# Supplementary Note: Stepwise Variants of an Antibody Fv Against the Bacterial Protein CutA

Target, divalent-cation tolerance protein CutA from a Spirochaetaceae bacterium (possibly one domain of the full sequence): MTSQPAVAITTSDPQRAPELARSIVGAGLAACVQLIPQIRSFYIWEGAVQDDAETLLLIKTDMALRDRLIGHITTVHSYDVPELVFLNIDDGLPAYLDWITTVLDIAEA
Starting design, an antibody Fv with its VH and VL chains: VH: DVQLQESGPSLVKPSQTLSLTCSVTGDSIEWKHWSWIRKFPGNRLEYMGYVFSKDFLFYNPSLKSRISITRDTSKNQYYLDLNSVTTEDTATYYCANIQLKYWGQGTLVTVSA VL: DIVLTQSPATLSVTPGNSVSLSCRASQSINSYLHWYQQKSHESPRLLIKFASKLESGIPSRFSGSGSGTDFTLSINSVETEDFGMYFCQQDKTELYTFGGGTKLEIK

Co-folded model of the target and the binder:
């Protein structure tokens, strides 16, 4: 198992976002989840531009947990196809990156 | 030290509801996910599901019409209800955390007329 | 469902010898494969997580390897306390599944 710290990005309706964040952390799938409230999402749906109020979740995780995180979010998310993307962390404060892998219990023995 | 202990009846009649309690000590059940697993005669293990909250849970699709997993944080307990049981539900039932690292000792439930 | 197939069903070994137990997944589960020991009248005990990471407190004679669909649990120099059932379990998806088990018994 090879460690690769990452930020997963998803969105949620504002009412569910805090509990979703707690669920992700409580399942051991993220070291930290940060919420950015009051975002506006613009996209085409059924031929019309939408403008939705949502909350953005920044999920500090590791790619070793990618499939578990995807499964968890798709199980509990209210949307049929939730936004969920992963960005590798190319570099950062070494102690912080080490903290992520330690909290997630995926560091090599 | 997290410890889990199953409790409930050892005998249930067909068509009734199987109800079990898991008591958790050494940690709060709030903000964590808690599982039920069963082991059939012949050593087949089946994951039944987990609960985090009323809105955040997962049930094995093969059971989802019959299963309910709930919790009571004030008692630090969570529960399994399995409706409309048959003799095929005879198994040893385990509670565990979501990582399946901490397990209860298991309780045998027999479904018999 | 992701099916895990364990082989052999029974493995007889003389204490002091080494053994390998196989688990094969019906589709790739990357490294989301965990190994458990269960002795009679006990609950399962986690040995190896993520295919190869030894759980704290587990003797170093246990090791795991593999990724994708083919996984191996190895026990170097089997001791008498090692006899019992061994299960693999996957959590790539929310519907965890288990292998049928391998019984390790004295030859």
């Amino acid at each position: 198992m090879t460690s690769q710290p990452a930020v997963a990005i998803t969105t949620s309706d504002p009412q569910r976002a805090p509990e979703l964040a707690r669920s992700i952390v409580g399942a051991g799938l993220a070291a930290c989840v940060q919420l950015i409230p009051q975002i506006r999402s613009f996209y085409i749906w059924e031929g019309a531009v939408q403008d939705d109020a949502e909350t953005l979740l920044l999920i500090k995780t590791d790619m070793a947990l990618r499939d578990r995180l995807i499964g968890h979010i798709t199980t509990v998310h209210s949307y049929d196809v939730p936004e969920l993307v992963f960005l590798n962390i190319d570099d950062g404060l070494p102690a912080y990156l080490d903290w992520i892998t330690t909290v997630l219990d995926i560091a090599e023995a | 030290d997290v410890q889990l202990q199953e409790s409930g009846p050892s005998l249930v009649k067909p068509s009734q509801t199987l109800s079990l309690t898991c008591s958790v000590t050494g940690d709060s059940i709030e903000w964590k996910h808690w599982s039920w697993i069963r082991k059939f005669p012949g050593n087949r293990l089946e994951y039944m599901g987990y609960v985090f909250s009323k809105d955040f849970l997962f049930y094995n699709p093969s059971l989802k019409s019959r299963i309910s997993i709930t919790r009571d944080t004030s008692k630090n307990q969570y529960y399994l209800d399995l409706n409309s049981v048959t003799t095929e539900d005879t198994a040893t039932y385990y509670c565990a955390n979501i990582q399946l690292k901490y397990w209860g000792q298991g309780t045998l439930v027999t479904v018999s007329a | 469902d992701i099916v895990l197939t364990q082989s052999p069903a029974t493995l007889s070994v003389t204490p002091g010898n080494s053994v390998s137990l196989s688990c094969r997944a019906s589709q790739s589960i990357n490294s989301y494969l965990h190994w458990y020991q269960q002795k009679s009248h006990e609950s399962p005990r986690l040995l190896i997580k993520f295919a190869s990471k030894l759980e704290s407190g587990i003797p170093s004679r246990f090791s795991g390897s593999g990724s994708g669909t083919d996984f191996t649990l190895s026990i170097n120099s089997v001791e008498t306390e090692d006899f019992g059932m061994y299960f693999c379990q996957q959590d790539k998806t929310e519907l965890y599944t288990f292998g049928g088990g391998t019984k390790l018994e004295i030859k």

Residues are counted sequentially along each chain, not by an antibody numbering scheme. All structures here are models, and every gain, loss or tie reported below is a computed estimate, not a laboratory measurement.

The site on CutA combines helical surface (R16 to A27, and R66 to V76) with loop residues around M1, M63 to L65, and D105 to A107. It is rich in charge, with R16, R22, R66 and R68 set among E19, D67 and D105, but it also has small or greasy spots at L20, S23, A27, A64, L65 and V76.

In the starting model, VH covers the first helical stretch. F52 and F56 in CDR-H2 lie against it, W31 and H33 in CDR-H1 sit beside them, and Q99 in CDR-H3 hydrogen-bonds to the backbone of A27. VL covers the rest. Y32 in CDR-L1 rests on the A64 to R68 segment, D91 and K92 in CDR-L3 pair with R68 and D67, E94 reaches G71, H72 and T75, and K49 and K53 pair with D105.

Each variant below is built from the best design so far and compared with it.

## 1. VL S31K

This swap is in CDR-L1, where S31 makes no steady contact with the target. It replaces a small polar side chain with a long, positively charged one.

As a result of S31K, predicted affinity holds, and the starting design remains the best so far. K31 only grazes the target's M1, while two neighbouring contacts with D67 disappear from the model: the N30 hydrogen bond and the K92 salt bridge. M1 offers no charge on its side chain for the lysine to pair with, which probably explains the lack of gain.

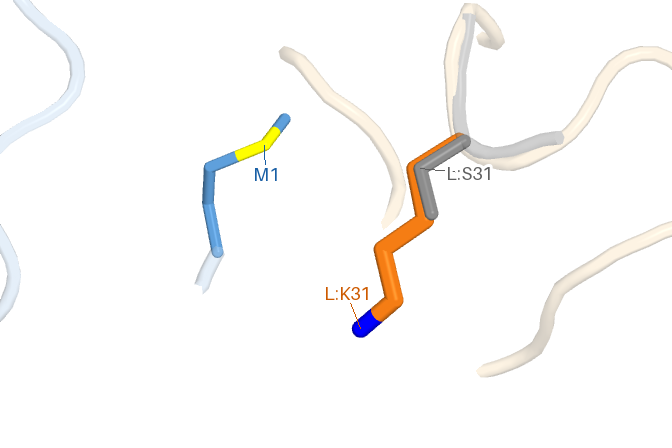
Close-up of VL S31K near target residue M1, with the old side chain in gray, the new one in orange and the target in blue. These views use one predicted model apiece and draw its polar contacts as dashes; a bond that most other predictions lack is treated as absent in the text.

## 2. VH F58S with VL K92R

Two swaps come together. In CDR-H2, F58 lies against the target's T75 and is replaced by a small serine. In CDR-L3, K92 forms a salt bridge with D67 and is replaced by arginine, which keeps the positive charge.

Entry type: variant. Change: VH F58S, VL K92R. Verdict: predicted stabilizing for binding. Both swaps are carried forward. S58 has only a slight contact with T75, while R92 keeps the salt bridge to D67 despite sitting near the like-charged R66. VL E94 now hydrogen-bonds to H72 and T75. The pair was tested together, so the gain cannot yet be assigned to either swap.

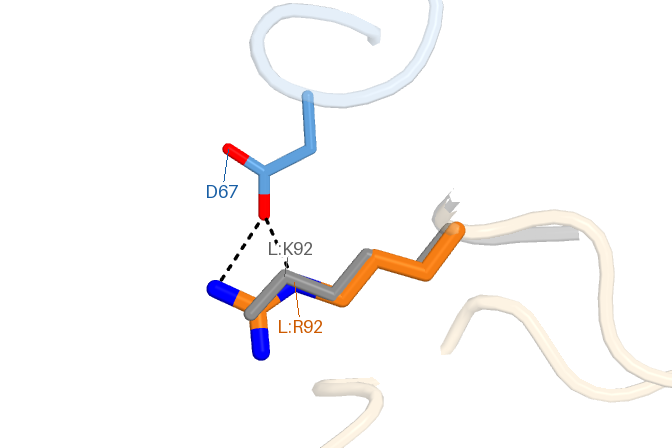
Close-up of VL K92R beside target residue D67.

## 3. VH F52I with VL Y32L

Both swaps replace an aromatic residue with an aliphatic one. F52 in CDR-H2 rests against the target's E19, R22 and S23. Y32 in CDR-L1 touches A64, D67 and R68, and its side chain hydrogen-bonds to the backbone of A64, R66 and D67.

The F52I and Y32L variant shows much reduced predicted binding to the target, and the best design so far is unchanged. The model places neither new side chain reliably, so there are no new contacts to interpret. Leucine cannot make the tyrosine's side-chain hydrogen bonds, which may account for part of the loss, but the two effects cannot be separated.

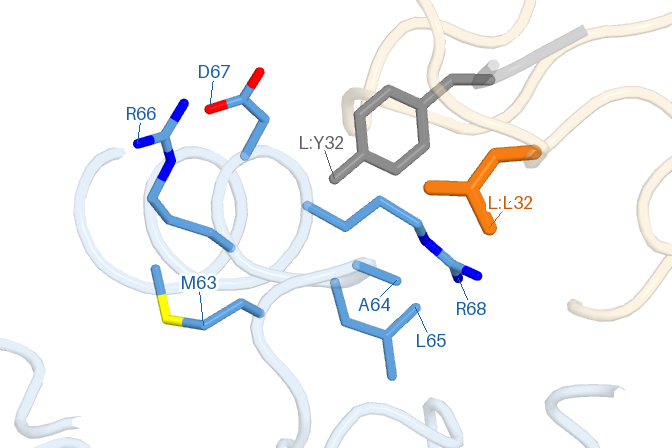
Close-up of VL Y32L against target residues M63 to R68.

## 4. VH F56Y with VL D91Y

F56 in CDR-H2 is surrounded by the target's R16, E19, L20, S23 and V76, and the swap adds a hydroxyl to its ring. D91 in CDR-L3 forms a salt bridge with R68, and the swap removes its charge.

The predicted affinity conferred by F56Y with D91Y falls far below that of the best design so far, which is kept. Neither tyrosine has a dependable position in the model. Losing the negative charge opposite R68 is a plausible contributor, though the share owed to each swap is unknown.

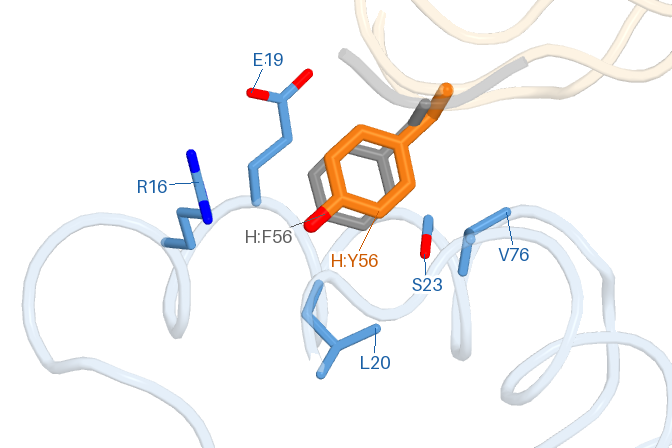
Close-up of VH F56Y among target residues R16, E19, L20, S23 and V76.

## 5. VH F52L

Here F52 changes alone. The phenylalanine touches the target's E19, R22 and S23, and leucine is a smaller, non-aromatic replacement that is still greasy.

Note on F52L: predicted binding goes down, and by a wide margin. The swap is not kept. L52 touches only S23, and the hydrogen bond from VH H33 to S23 is lost as well. The likely reason is that leucine is too small to cover what the phenylalanine ring covers.

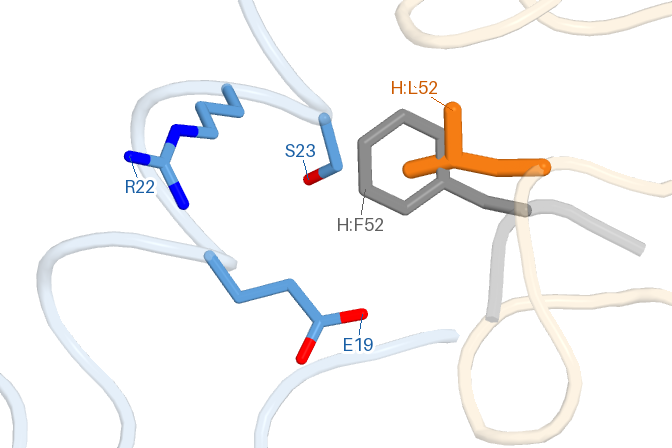
Close-up of VH F52L with target residues E19, R22 and S23.

## 6. VH F56Y with VL Y32F

F56Y returns, now paired with a swap that removes the hydroxyl from Y32. F56 has its contacts with R16, E19, L20, S23 and V76. Y32 has its contacts with A64, D67 and R68, plus side-chain hydrogen bonds to the backbone of A64, R66 and D67.

LOG variant=VH F56Y + VL Y32F outcome: binder predicted to be much looser than the best design so far, which stands. The model again gives no trustworthy placement for either new residue. Phenylalanine lacks the hydroxyl needed for the tyrosine's side-chain hydrogen bonds, a probable cost, but this variant does not show how much each swap contributes.

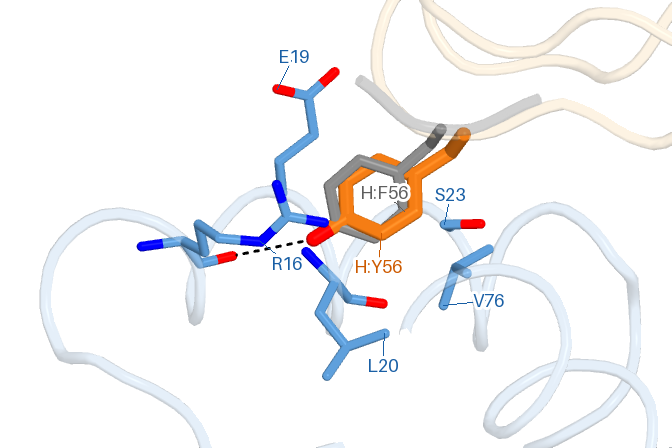
Close-up of VH F56Y, as modelled in this pairing, near target residues R16, E19, L20, S23 and V76.

## 7. VH D55G with VL Y32F

Y32F appears again, this time with D55G in CDR-H2. D55 has only a slight contact with the target's R16, whereas Y32 holds the contacts and hydrogen bonds described above.

As a result of D55G with Y32F, predicted affinity decreases, though less drastically than in the previous variant. The best design so far stays in place. F32 still lies against M1, A64, L65 and R68, but its side-chain hydrogen bonds are gone. Elsewhere, the VL D91 backbone gains a hydrogen bond to R68, while VH I98 and Q99 lose their contacts with A27 and VL N30 loses D67. The missing hydroxyl is a likely factor, with D55G as a possible second one.

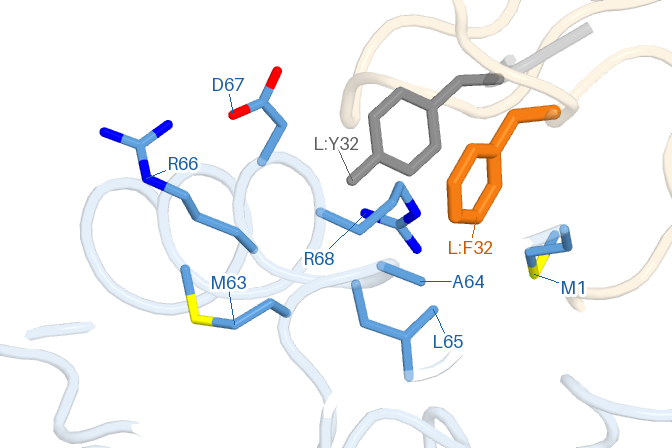
Close-up of VL Y32F over target residues M1 and M63 to R68.

## 8. VH I98L

I98 in CDR-H3 sits against the target's A27. The swap to leucine keeps the size and greasiness but changes the shape.

Entry type: variant. Change: VH I98L. Verdict: predicted stabilizing for binding. L98 is carried forward. It keeps the contact with A27, and VL Y32 now also touches L65. The direct contact is the same in kind, so the improvement is only partly explained; a slightly better fit of the leucine shape is one possibility.

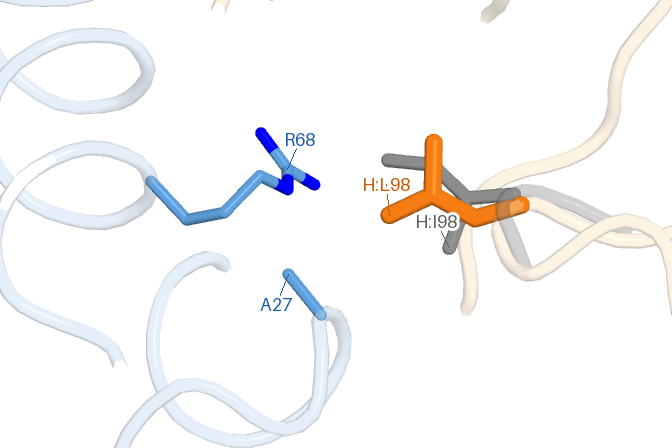
Close-up of VH I98L near target residues A27 and R68.

## 9. VH S58F

This swap restores the phenylalanine that the starting design had at this position in CDR-H2. S58 has only a slight contact with the target's T75.

The S58F variant shows essentially unchanged predicted binding to the target, so S58 is retained. F58 regains its contact with T75, but VL E94 loses its hydrogen bonds to H72 and T75, and the two changes may roughly cancel. The result also suggests that the earlier gain from F58S with K92R came mostly from K92R.

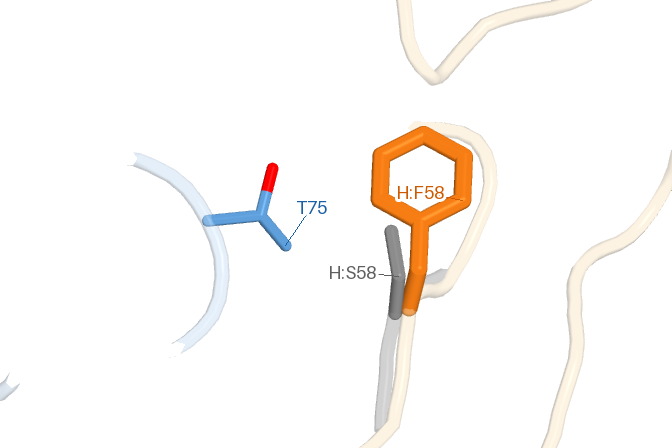
Close-up of VH S58F next to target residue T75.

## 10. VH F52H with VH F56H

Both CDR-H2 phenylalanines become histidine, which is aromatic but more polar. F52 touches the target's R22 and S23, and F56 touches R16, E19, L20, S23 and V76.

The predicted affinity conferred by F52H with F56H trails that of the best design so far by a large margin, and neither swap is kept. Neither histidine can be placed with confidence. A polar ring probably suits the greasy L20 and V76 less well than phenylalanine does, although the pairing hides which position matters more.

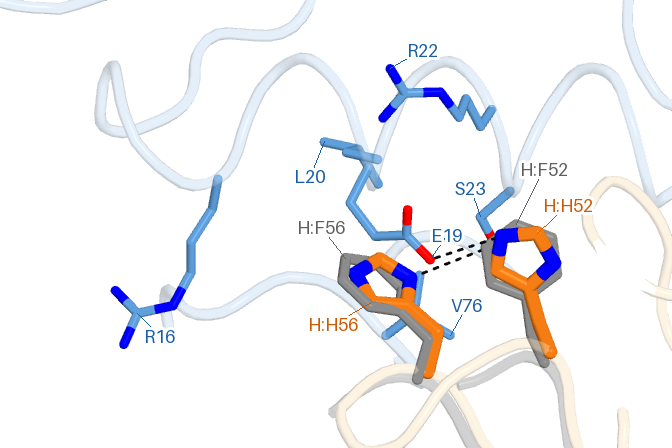
Close-up of VH F52H and F56H facing target residues R16, E19, L20, R22, S23 and V76.

## 11. VH W31Y with VH F52R

W31 in CDR-H1 lies against the target's R22 and is replaced by a smaller aromatic. F52, which touches R22 and S23, is replaced by a positively charged arginine.

Note on W31Y with F52R: predicted binding goes down sharply, and the best design so far is unaltered. The model offers no reliable contacts for either new residue. Placing an arginine where the old side chain met R22 invites repulsion between like charges, a likely part of the problem. The effect of W31Y alone remains unknown.

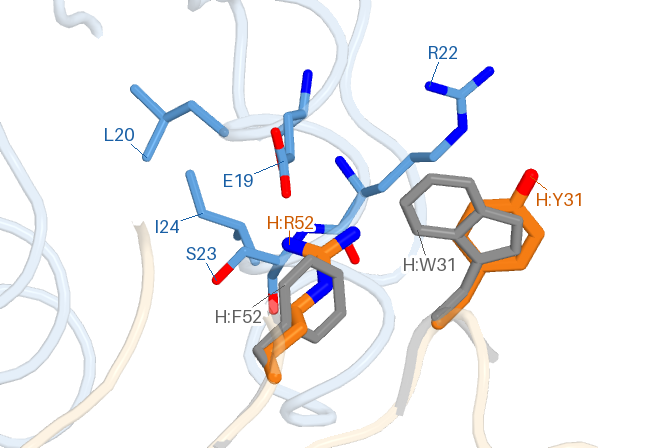
Close-up of VH W31Y and F52R, laid onto the earlier design's pose, near target residues E19, L20, R22, S23 and I24.

## 12. VH F52Q with VL R92Q

Both positions receive glutamine, which is polar and uncharged. F52 touches the target's R22 and S23, and R92 forms a salt bridge with D67.

LOG variant=VH F52Q + VL R92Q outcome: binder predicted to be far looser than the best design so far, which is retained. Neither glutamine settles into a dependable position. The swaps remove an aromatic ring and a positive charge at once, and both losses may count, but this variant cannot apportion them.

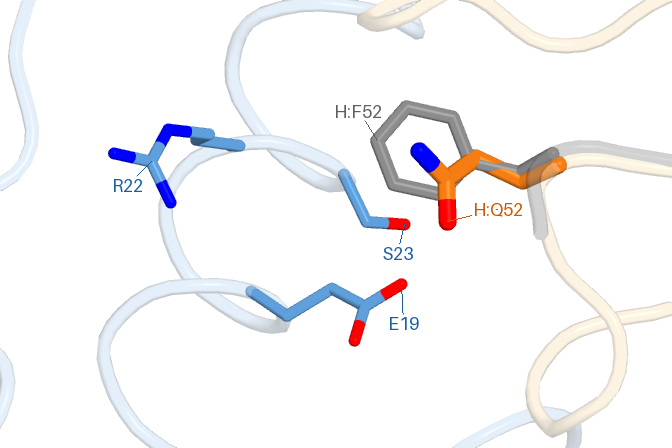
Close-up of VH F52Q, laid onto the earlier design's pose, near target residues E19, R22 and S23.

## 13. VH S53R

S53 in CDR-H2 is small and hydrogen-bonds to the target's E19. Arginine is much longer and brings a positive charge towards that acid.

As a result of S53R, predicted affinity decreases, and S53 stays. Despite the opposite charges, R53 forms no salt bridge in the model and merely skims E19, while the serine's hydrogen bond is lost. The larger side chain probably fits this spot poorly.

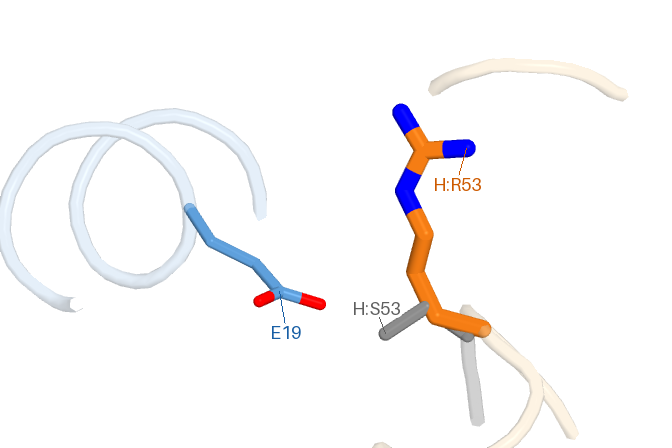
Close-up of VH S53R beside target residue E19.

## 14. VL Y32S

Y32 changes alone here. It touches the target's A64, L65, D67 and R68, and its side chain hydrogen-bonds to the backbone of A64, R66 and D67. Serine keeps a hydroxyl but has no ring.

Entry type: variant. Change: VL Y32S. Verdict: predicted strongly destabilizing for binding. The best design so far keeps its tyrosine. S32 makes no steady contact with the target, and VL K53 also loses a contact with D105. Serine is probably too small to replace the tyrosine's reach and surface.

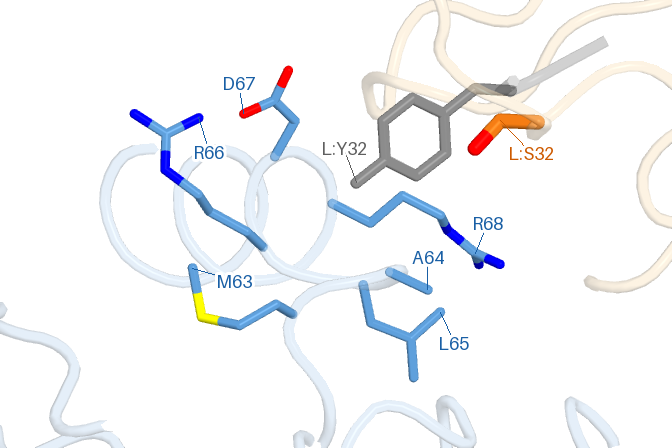
Close-up of VL Y32S opposite target residues M63 to R68.

## 15. VL R92Y

R92 in CDR-L3 forms a salt bridge with the target's D67 and lies against it. Tyrosine is also large, but uncharged.

The R92Y variant shows reduced predicted binding to the target, so R92 is kept. Y92 still touches D67 but cannot form the salt bridge. The VH H33 hydrogen bond to S23 and the VL Y32 contacts with A64 and L65 also drop out. Loss of the positive charge opposite D67 is the simplest explanation.

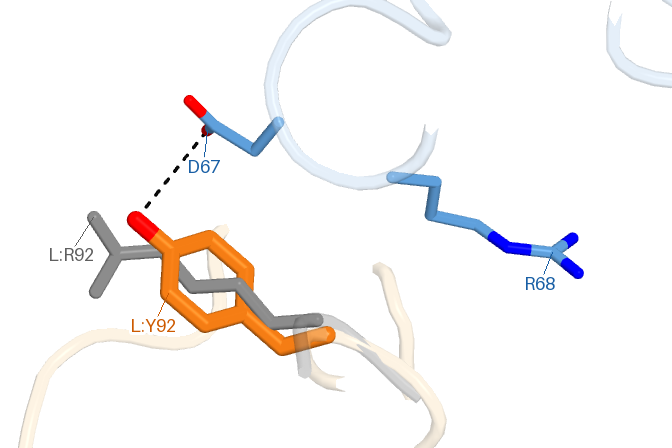
Close-up of VL R92Y near target residues D67 and R68.

## 16. VH W31D

W31 in CDR-H1 lies against the target's R22. The swap exchanges a large aromatic for a small, negatively charged residue.

The predicted affinity conferred by W31D exceeds that of the best design so far, and D31 is carried forward. D31 forms a salt bridge with R22, at the cost of a VL K53 contact with D105. Pairing opposite charges at R22 seems to be worth more than the tryptophan's surface contact.

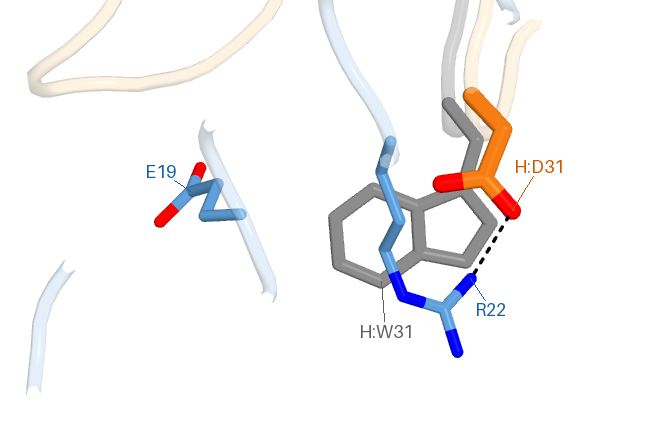
Close-up of VH W31D with target residues E19 and R22.

## 17. VH F52H

F52H returns without F56H. F52 touches the target's R22 and S23, and histidine offers a smaller, more polar ring.

Note on F52H: predicted binding goes down by a large margin, and F52 remains. H52 is placed this time, touching E19 and S23 but no longer R22. This swap is therefore costly on its own, and an aromatic ring is not sufficient here; the histidine's smaller size and greater polarity probably both count against it.

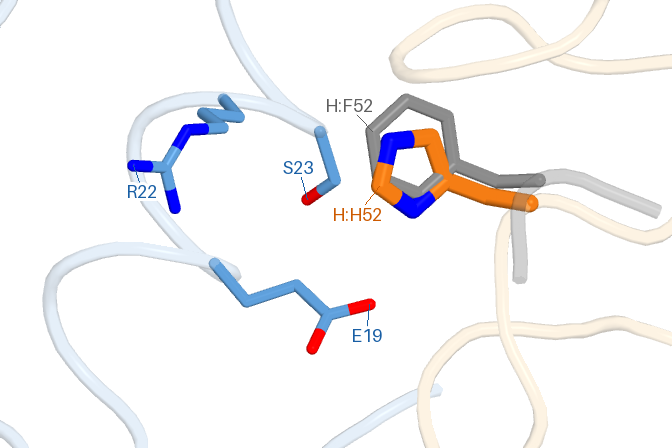
Close-up of VH F52H near target residues E19, R22 and S23.

## 18. VH S58F

S58F is tried again, now alongside D31. S58 still has only a slight contact with the target's T75.

LOG variant=VH S58F outcome: binder predicted to be on par with the best design so far, and S58 stays. F58 again gains T75 while VL E94 again loses its hydrogen bonds to H72 and T75. VH D55 also comes close to the like-charged E19. The gain and losses appear to offset one another.

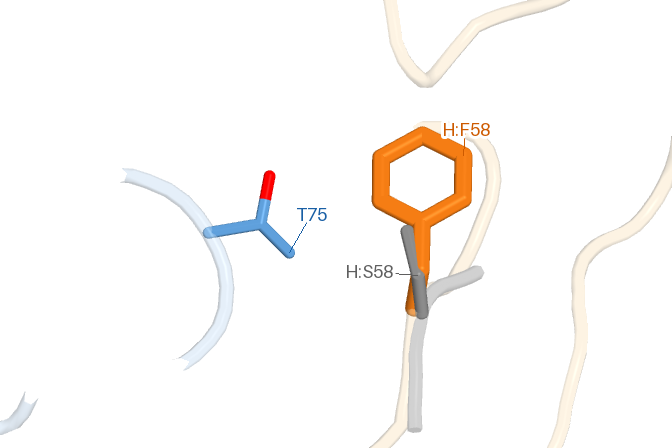
Close-up of VH S58F next to target residue T75.

## The final design

The overall best is the design carrying VH W31D, F58S and I98L with VL K92R. Its predicted binding is far better than that of the starting design.

Final design, VH and VL: VH: DVQLQESGPSLVKPSQTLSLTCSVTGDSIEDKHWSWIRKFPGNRLEYMGYVFSKDFLSYNPSLKSRISITRDTSKNQYYLDLNSVTTEDTATYYCANLQLKYWGQGTLVTVSA VL: DIVLTQSPATLSVTPGNSVSLSCRASQSINSYLHWYQQKSHESPRLLIKFASKLESGIPSRFSGSGSGTDFTLSINSVETEDFGMYFCQQDRTELYTFGGGTKLEIK

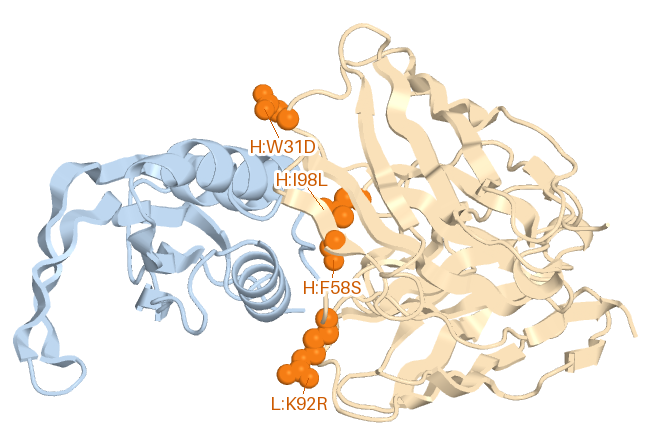
The whole final complex, with the target in pale blue, the binder in pale orange and the side chains that differ from the start as orange spheres.

## What this target wants from a binder

The predictions favor a large, greasy aromatic at VH position 52, against R22 and S23. Leucine and histidine each fail badly there alone, and isoleucine, arginine and glutamine fail in combinations. Phenylalanine also looks best at VH 56, near L20 and V76, but tyrosine and histidine were tried there only alongside other swaps, so that lesson is less certain.

VL 32 favors tyrosine, which supplies both a ring and side-chain hydrogen bonds to the A64 to D67 backbone. Serine alone costs a great deal; phenylalanine and leucine also do worse, though only in company.

Charge should be matched to the target. An acid at VH 31 suits R22, and a base at VL 92 suits D67, where arginine looks preferable to lysine and tyrosine is worse. VL D91 probably serves R68 in the same way, but its only swap came with another.

At VH 53, a small serine near E19 is favored over a bulky arginine. VH 98 prefers leucine to isoleucine against A27, for reasons the contacts only partly show. VH 58 tolerates serine or phenylalanine equally, and VL 31 gains nothing from lysine. The contacts made by VH H33 and Q99 and by VL N30, K49, F50, K53 and E94 were never tested by substitution, so keeping them is a sensible default, not a demonstrated need.